# Side-chain swaps in a minibinder against a YdhG-like domain-containing protein

The target was a YdhG-like domain-containing protein from Bacteroidota.

Target sequence: MRAIDSFYFDKEEPIKSCLLGLKAIIIDYNSDFESRWYYRLPCFMYKNQIFCYLWVDKKTQFPYIAIGKGIKINHPDLIQGKRTFTKLLMIDPNKDIPIEKIHNIFDMAIELYAEK

Starting binder sequence: SRADAIAELYRPALEKHAKKFAKQYDLSKEEQAHFEKEALEDMRDFAEYAIENGRLGDPNLFEAYLDFADEDGDDNDDLEMRIVLSRAILELQQ

Predicted starting complex, target first:
Amino acid sequence: MRAIDSFYFDKEEPIKSCLLGLKAIIIDYNSDFESRWYYRLPCFMYKNQIFCYLWVDKKTQFPYIAIGKGIKINHPDLIQGKRTFTKLLMIDPNKDIPIEKIHNIFDMAIELYAEK
Amino acid sequence: SRADAIAELYRPALEKHAKKFAKQYDLSKEEQAHFEKEALEDMRDFAEYAIENGRLGDPNLFEAYLDFADEDGDDNDDLEMRIVLSRAILELQQ
């Protein structure tokens, strides 16, 4: 089993199913997105740059989507905290995944990856 | 300390790779300085881990760093910091 697969399958429910659902939503958003195990981070690359990655918050145990250029985006549900350039969208694994919210944030973020 | 001395050996490589990330994200000079400071602090913390666990002499120090990063969790919150540290370690190990 690939190491990136272990990231997903080693989690307990409901976190595991939430992360797998997020992976599917992210991959389906844009055909040019590439899932990559990048220094043991489950990254999604766009134009050879990190677009976002998935992780689990230690304190809350909530999955989150970390937006790579999050500092450039204003959205009420994005959390910067003490981060220098990423912002997080926290996902409650016991609720339906907010697909429309994710798409709205991704629509803003993808504009930051201008044509080469 | 010994960990501080080790981290200083990595400082030029850490600054190089942190500046690359800062440029990519169009950070202010203040934001870049903060990111570079965090990178050096993380390297010192890894050095302490490596000393305590007998891993400083590992033939693959990069894998030891990734083990540390996975186990310690990252209270600094920009997990891309592991990319900066990994590149610095690989640069000096190569």

All structures were modeled, and every effect on binding is a computed estimate that has not been tested in the laboratory.

## Round 1: D67K

Binder D67, in helix 3, formed a salt bridge with target R40. Reversing its charge with D67K left predicted binding about the same, and the starting design was retained.

The lysine only grazed R40, and the bridge from binder E63 to R40 also disappeared. Binder D70 still paired with that arginine, which may explain the tolerance.

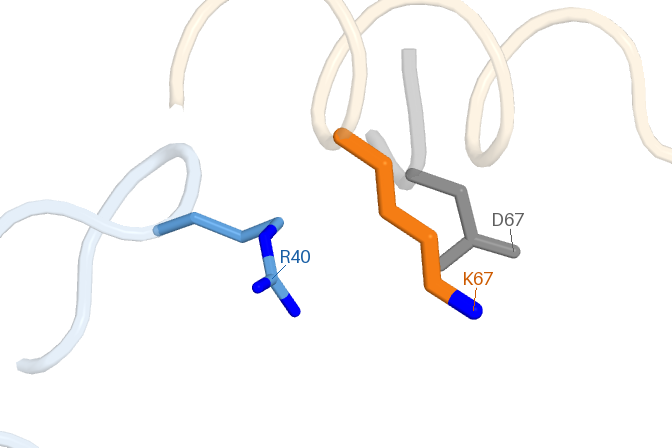
D67K beside target R40, with the old side chain in gray, the new one in orange and target residues in blue. In every panel, a dashed line is a polar contact in that particular model; a bond that most other predictions lack is treated as absent in the text.

## Round 2: F62Y

F62Y added a hydroxyl to a helix 3 ring that rested against target Y39. The predicted effect was neutral, and the swap was not kept.

The tyrosine still lay against Y39, and binder R87 gained a hydrogen bond to the same residue. Either aromatic ring seemed adequate here.

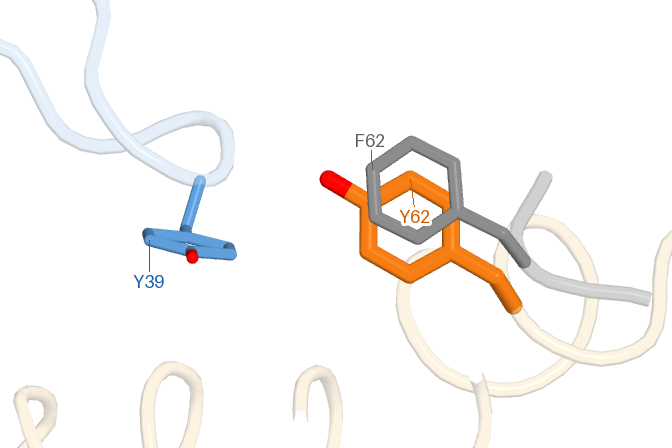
F62Y beside target Y39.

## Round 3: L66W

Binder L66, in helix 3, touched target Y39 and R40 and hydrogen-bonded to R40 through its backbone. L66W gave a poorer predicted binder than the start.

Tryptophan reached both residues, but the hydrogen bond was lost. Its bulk may have kept the helix from settling against the target loop.

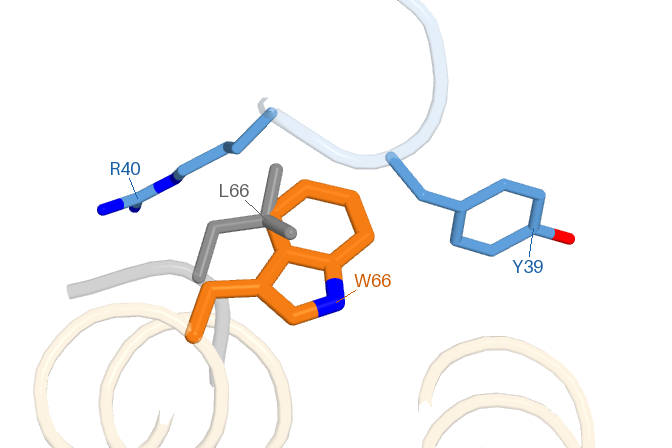
L66W with target Y39 and R40.

## Round 4: L79W+R87E

L79W+R87E altered two positions in helix 4. Binder L79 sat against target L41, Y53 and W55, with a backbone hydrogen bond to Y53, while binder R87 hydrogen-bonded to target Y38. Predicted binding was essentially unchanged, so the start remained the best design so far.

W79 touched target I50 and Y53 without the backbone bond, and E87 bonded to target Y39. New contacts may have offset lost ones, though the two swaps could not be judged separately.

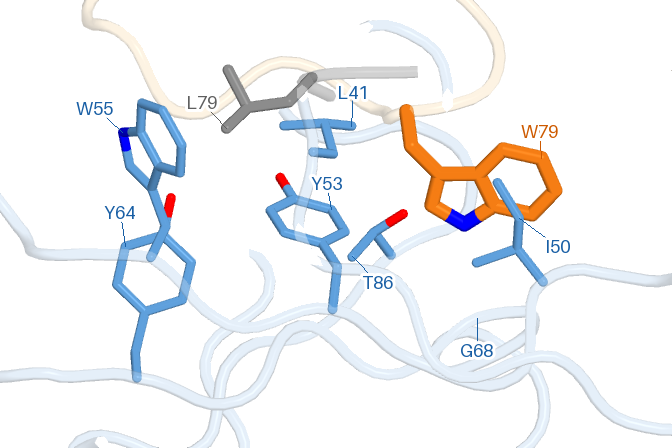
L79W among target residues including L41, I50, Y53 and W55.

## Round 5: L90R

L90R replaced a helix 4 leucine that had no lasting contact with the target. The predicted effect was positive, and this variant became the best design so far.

The arginine made no lasting contact either. Elsewhere, binder D70 gained packing against target R40, while binder F62 lost its contact with target Y39. These shifts do not clearly explain the gain, although a charged residue may suit an exposed position better than leucine.

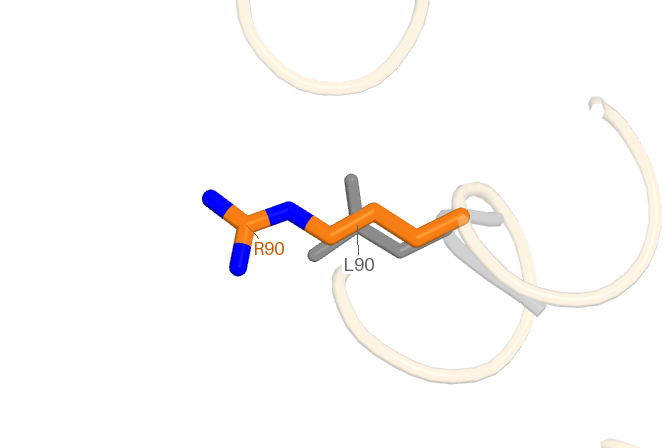
L90R, with the old binder overlaid on the new pose and no target residue near enough to draw.

## Round 6: D72Q+R87K

D72Q+R87K was made on the design carrying L90R. There, binder loop residue D72 brushed target K58, and binder R87 no longer had a consistent partner. The pair was predicted to diminish binding and was dropped.

Neither new residue held on to the target, and the binder adopted a different pose. This round alone could not show which swap was responsible.

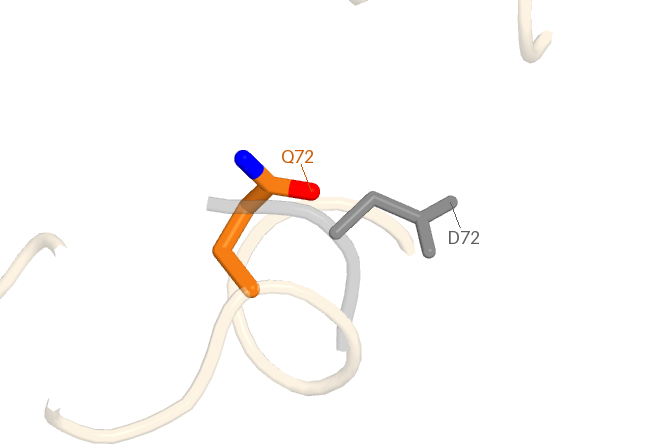
D72Q from the double swap, with the old binder overlaid on the new pose and no target residue within drawing range.

## Round 7: D72Q

D72Q alone removed the negative charge near target K58 while leaving binder R87 in place. The result was a poorer predicted binder than the best design so far.

Again the glutamine found no stable partner and the pose changed, so R87K was not needed for a loss. Despite its faint contact, the aspartate may have helped orient the binder through attraction to K58 or by shaping its own loop.

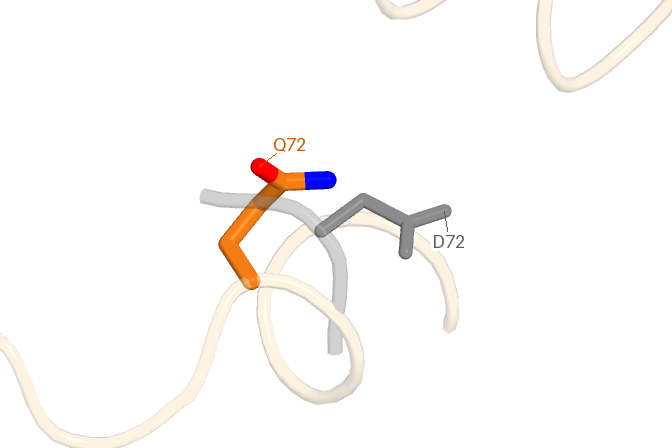
D72Q alone, with the old binder superimposed on the new pose and no target residue close enough to show.

## Round 8: L66Q+D75S

In the best design so far, binder L66 leaned on target R40. Binder loop residue D75 made a backbone hydrogen bond to target R83 but lay near the like charge of target D57. For L66Q+D75S, the predicted effect was negative.

Q66 still met R40, but S75 lost steady contact with the target, and binder D70 stopped packing against R40. Any relief of charge repulsion was apparently outweighed, through one swap or both.

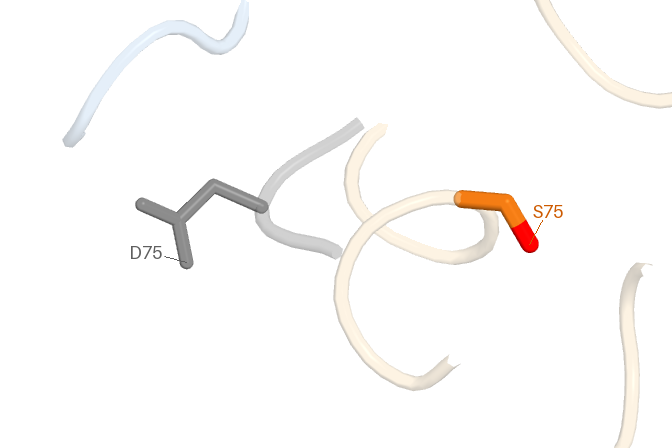
D75S, with the old binder overlaid on the new pose and no target residue near enough to draw.

## Round 9: D72L+R82L

D72L+R82L put leucines at two charged positions. Binder D72 lay at the edge of target K58, while binder R82, in helix 4, rested on target Y39 and L41 and hydrogen-bonded to the Y39 backbone. This variant was a far poorer predicted binder.

L72 had no regular partner, and L82 only skimmed Y39 and L41. A leucine side chain cannot donate a hydrogen bond, which plausibly contributed, but position 72 may have shared the blame.

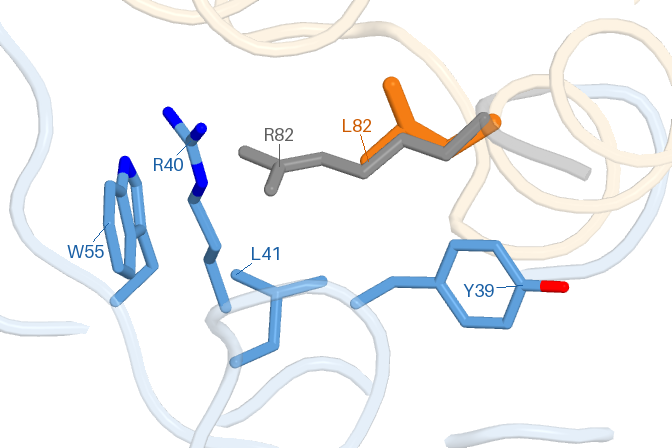
R82L with target Y39, R40, L41 and W55.

## Round 10: L66F+S86L

L66F+S86L enlarged two binder residues facing the same target loop: L66, against R40, and S86 in helix 4, against Y39. Together they were predicted to diminish binding sharply.

F66 touched both Y39 and R40, and L86 touched Y39. However, binder L79 lost contact with target Y38, and binder H34 lost a hydrogen bond to the backbone of target K82. Extra bulk at either position may have unsettled the wider interface.

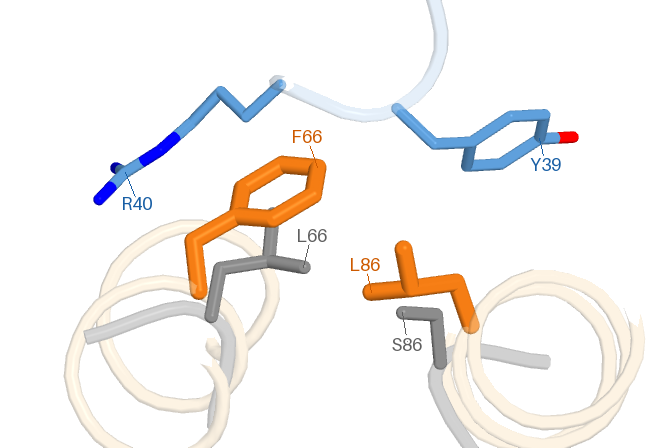
L66F+S86L with target Y39 and R40.

## Round 11: D75E

D75E lengthened the binder loop acid that sat near target D57 and bonded through its backbone to target R83. Predicted binding hardly moved, and the swap was left out.

The backbone bond survived, as might be expected for an interaction that does not use the side chain. Binder D78 lost contacts with target R83 and T86 at no evident cost.

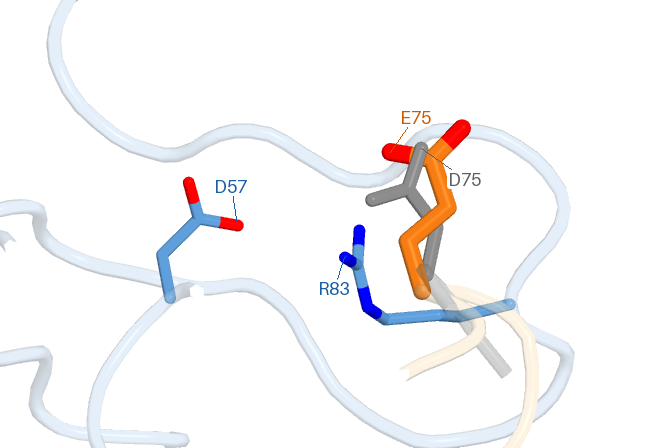
D75E with target D57 and R83.

## Round 12: R82V

R82V changed only the binder arginine that spanned target Y39 and L41 and bonded to the Y39 backbone. The predicted effect was strongly negative.

Valine kept contact with Y39 but lost both L41 and the hydrogen bond. This single swap suggested that a short hydrophobic group could not replace arginine's reach and polar tip.

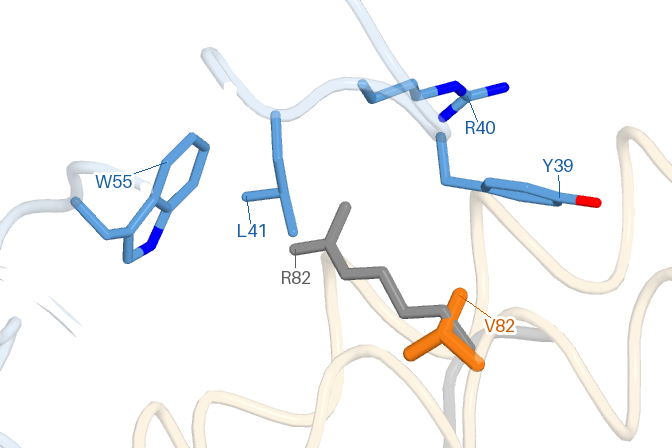
R82V with target Y39, R40, L41 and W55.

## Round 13: E71R+R82M

E71R+R82M reversed a helix 3 charge that lightly touched target K58 and put methionine in place of the arginine lying on target Y39 and L41. The combination was predicted to diminish binding greatly.

R71 made no persistent contact, and M82 scarcely reached Y39. A long, flexible chain without a hydrogen-bond donor seemed insufficient at 82, although repulsion between binder R71 and target K58 could also have contributed.

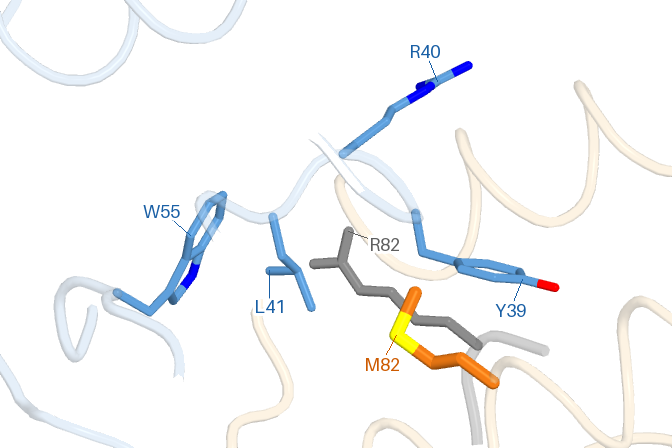
R82M with target Y39, R40, L41 and W55.

## Round 14: R82H

R82H placed a polar ring where the binder arginine had engaged target Y39 and L41. It made a much poorer predicted binder than the best design so far.

Histidine only brushed Y39 and formed no bond to its backbone. It can donate hydrogen bonds but was probably too short to do so here. All four replacements at 82 thus pointed to a need for both length and a donor group.

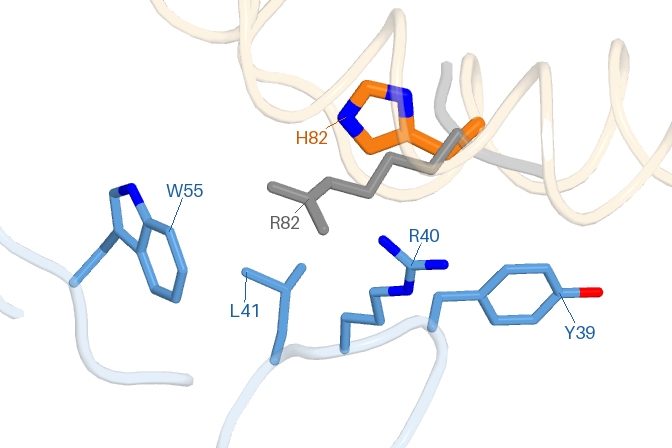
R82H with target Y39, R40, L41 and W55.

## Round 15: L79F

In the best design so far, binder L79 nestled among target Y38, Y39, L41, I50 and Y53, with a backbone hydrogen bond to Y53. The predicted effect of L79F was negative.

Phenylalanine retained L41, I50 and Y53 but lost Y38, Y39 and the hydrogen bond. Tryptophan had also lost that bond in round 4, though with a neutral result, alongside another swap and on the starting design. Branched leucine probably fitted this patch more snugly than a flat ring.

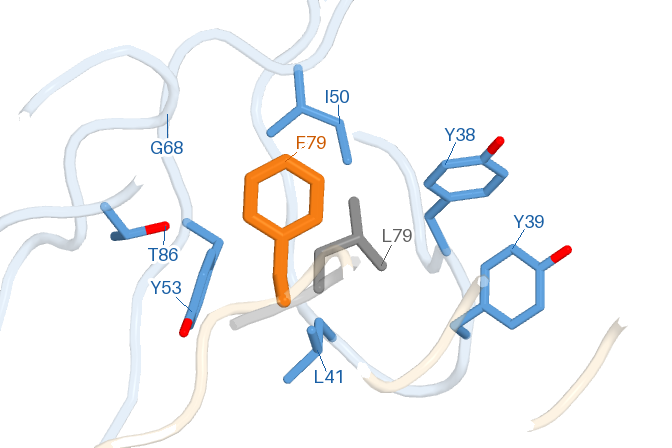
L79F among target residues including Y38, Y39, L41, I50 and Y53.

## Round 16: E38V+N76H

E38V+N76H changed binder E38, in helix 2, which had no consistent target contact, and loop residue N76, which lay against target K82. The pair was predicted to boost binding, and both swaps were kept alongside L90R.

The new side chains made only glancing contacts, V38 with target K82 and H76 with target R83. Around them, binder E71 gained a salt bridge with target K58. Binder D75 settled against K82, formed a backbone-to-backbone hydrogen bond with it, and was no longer close to target D57. The benefit may therefore have come from a rearranged loop, and neither swap can be credited alone.

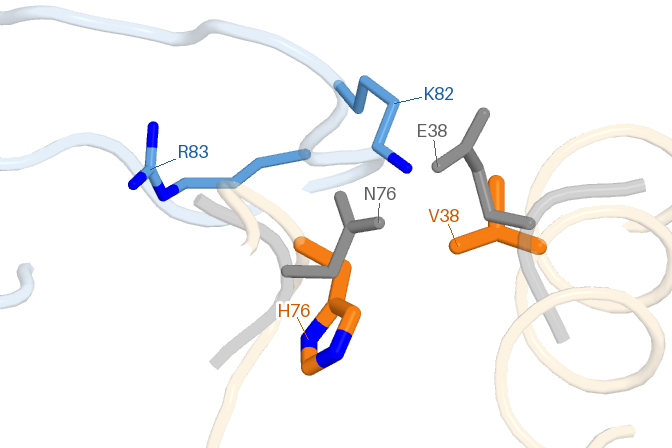
E38V+N76H with target K82 and R83.

## The best design and what this target wants

The best design overall carried E38V+N76H+L90R and was a far better predicted binder than the start, with a confidently modeled interface.

Final binder sequence: SRADAIAELYRPALEKHAKKFAKQYDLSKEEQAHFEKVALEDMRDFAEYAIENGRLGDPNLFEAYLDFADEDGDDHDDLEMRIVLSRAIRELQQ

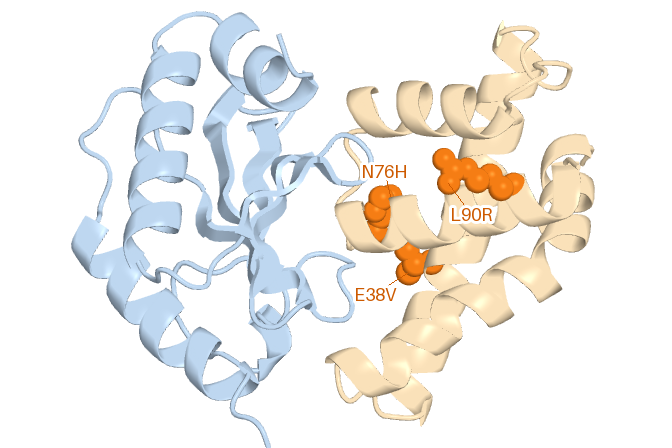
The final complex, with the target in pale blue, the binder in pale orange and side chains that differ from the start as orange spheres.

The predictions favor an interface centered on binder helix 4. Arginine at 82 was the clearest preference, lying along target Y39 and L41 and bonding to the Y39 backbone. Leucine at 79 suited the hydrophobic patch of target Y38, Y39, L41, C43, I50 and Y53. Beside it, binder E80 hydrogen-bonded to Y53, while binder I83 and a small S86 covered Y39.

Around this center, the models favor acids facing the target's basic residues. Binder E63, D67 and D70 paired with target R40, next to a leucine at binder position 66, although the D67 bridge was dispensable. Binder E71 and D74 paired with target K58 and K82, respectively, and aspartate was preferred at binder position 72. Binder Y25, L27 and F35 gave target F85 hydrophobic cover, and binder D77 bonded to the backbone of target T84 through T86, but these four positions were never varied.

The predictions argue against replacing binder R82, neutralizing D72, or placing tryptophan at 66 or phenylalanine at 79, and against enlarging 66 and 86 together. The favorable swaps had little direct contact with the target, so the models favor preserving the central contacts and varying the positions around them.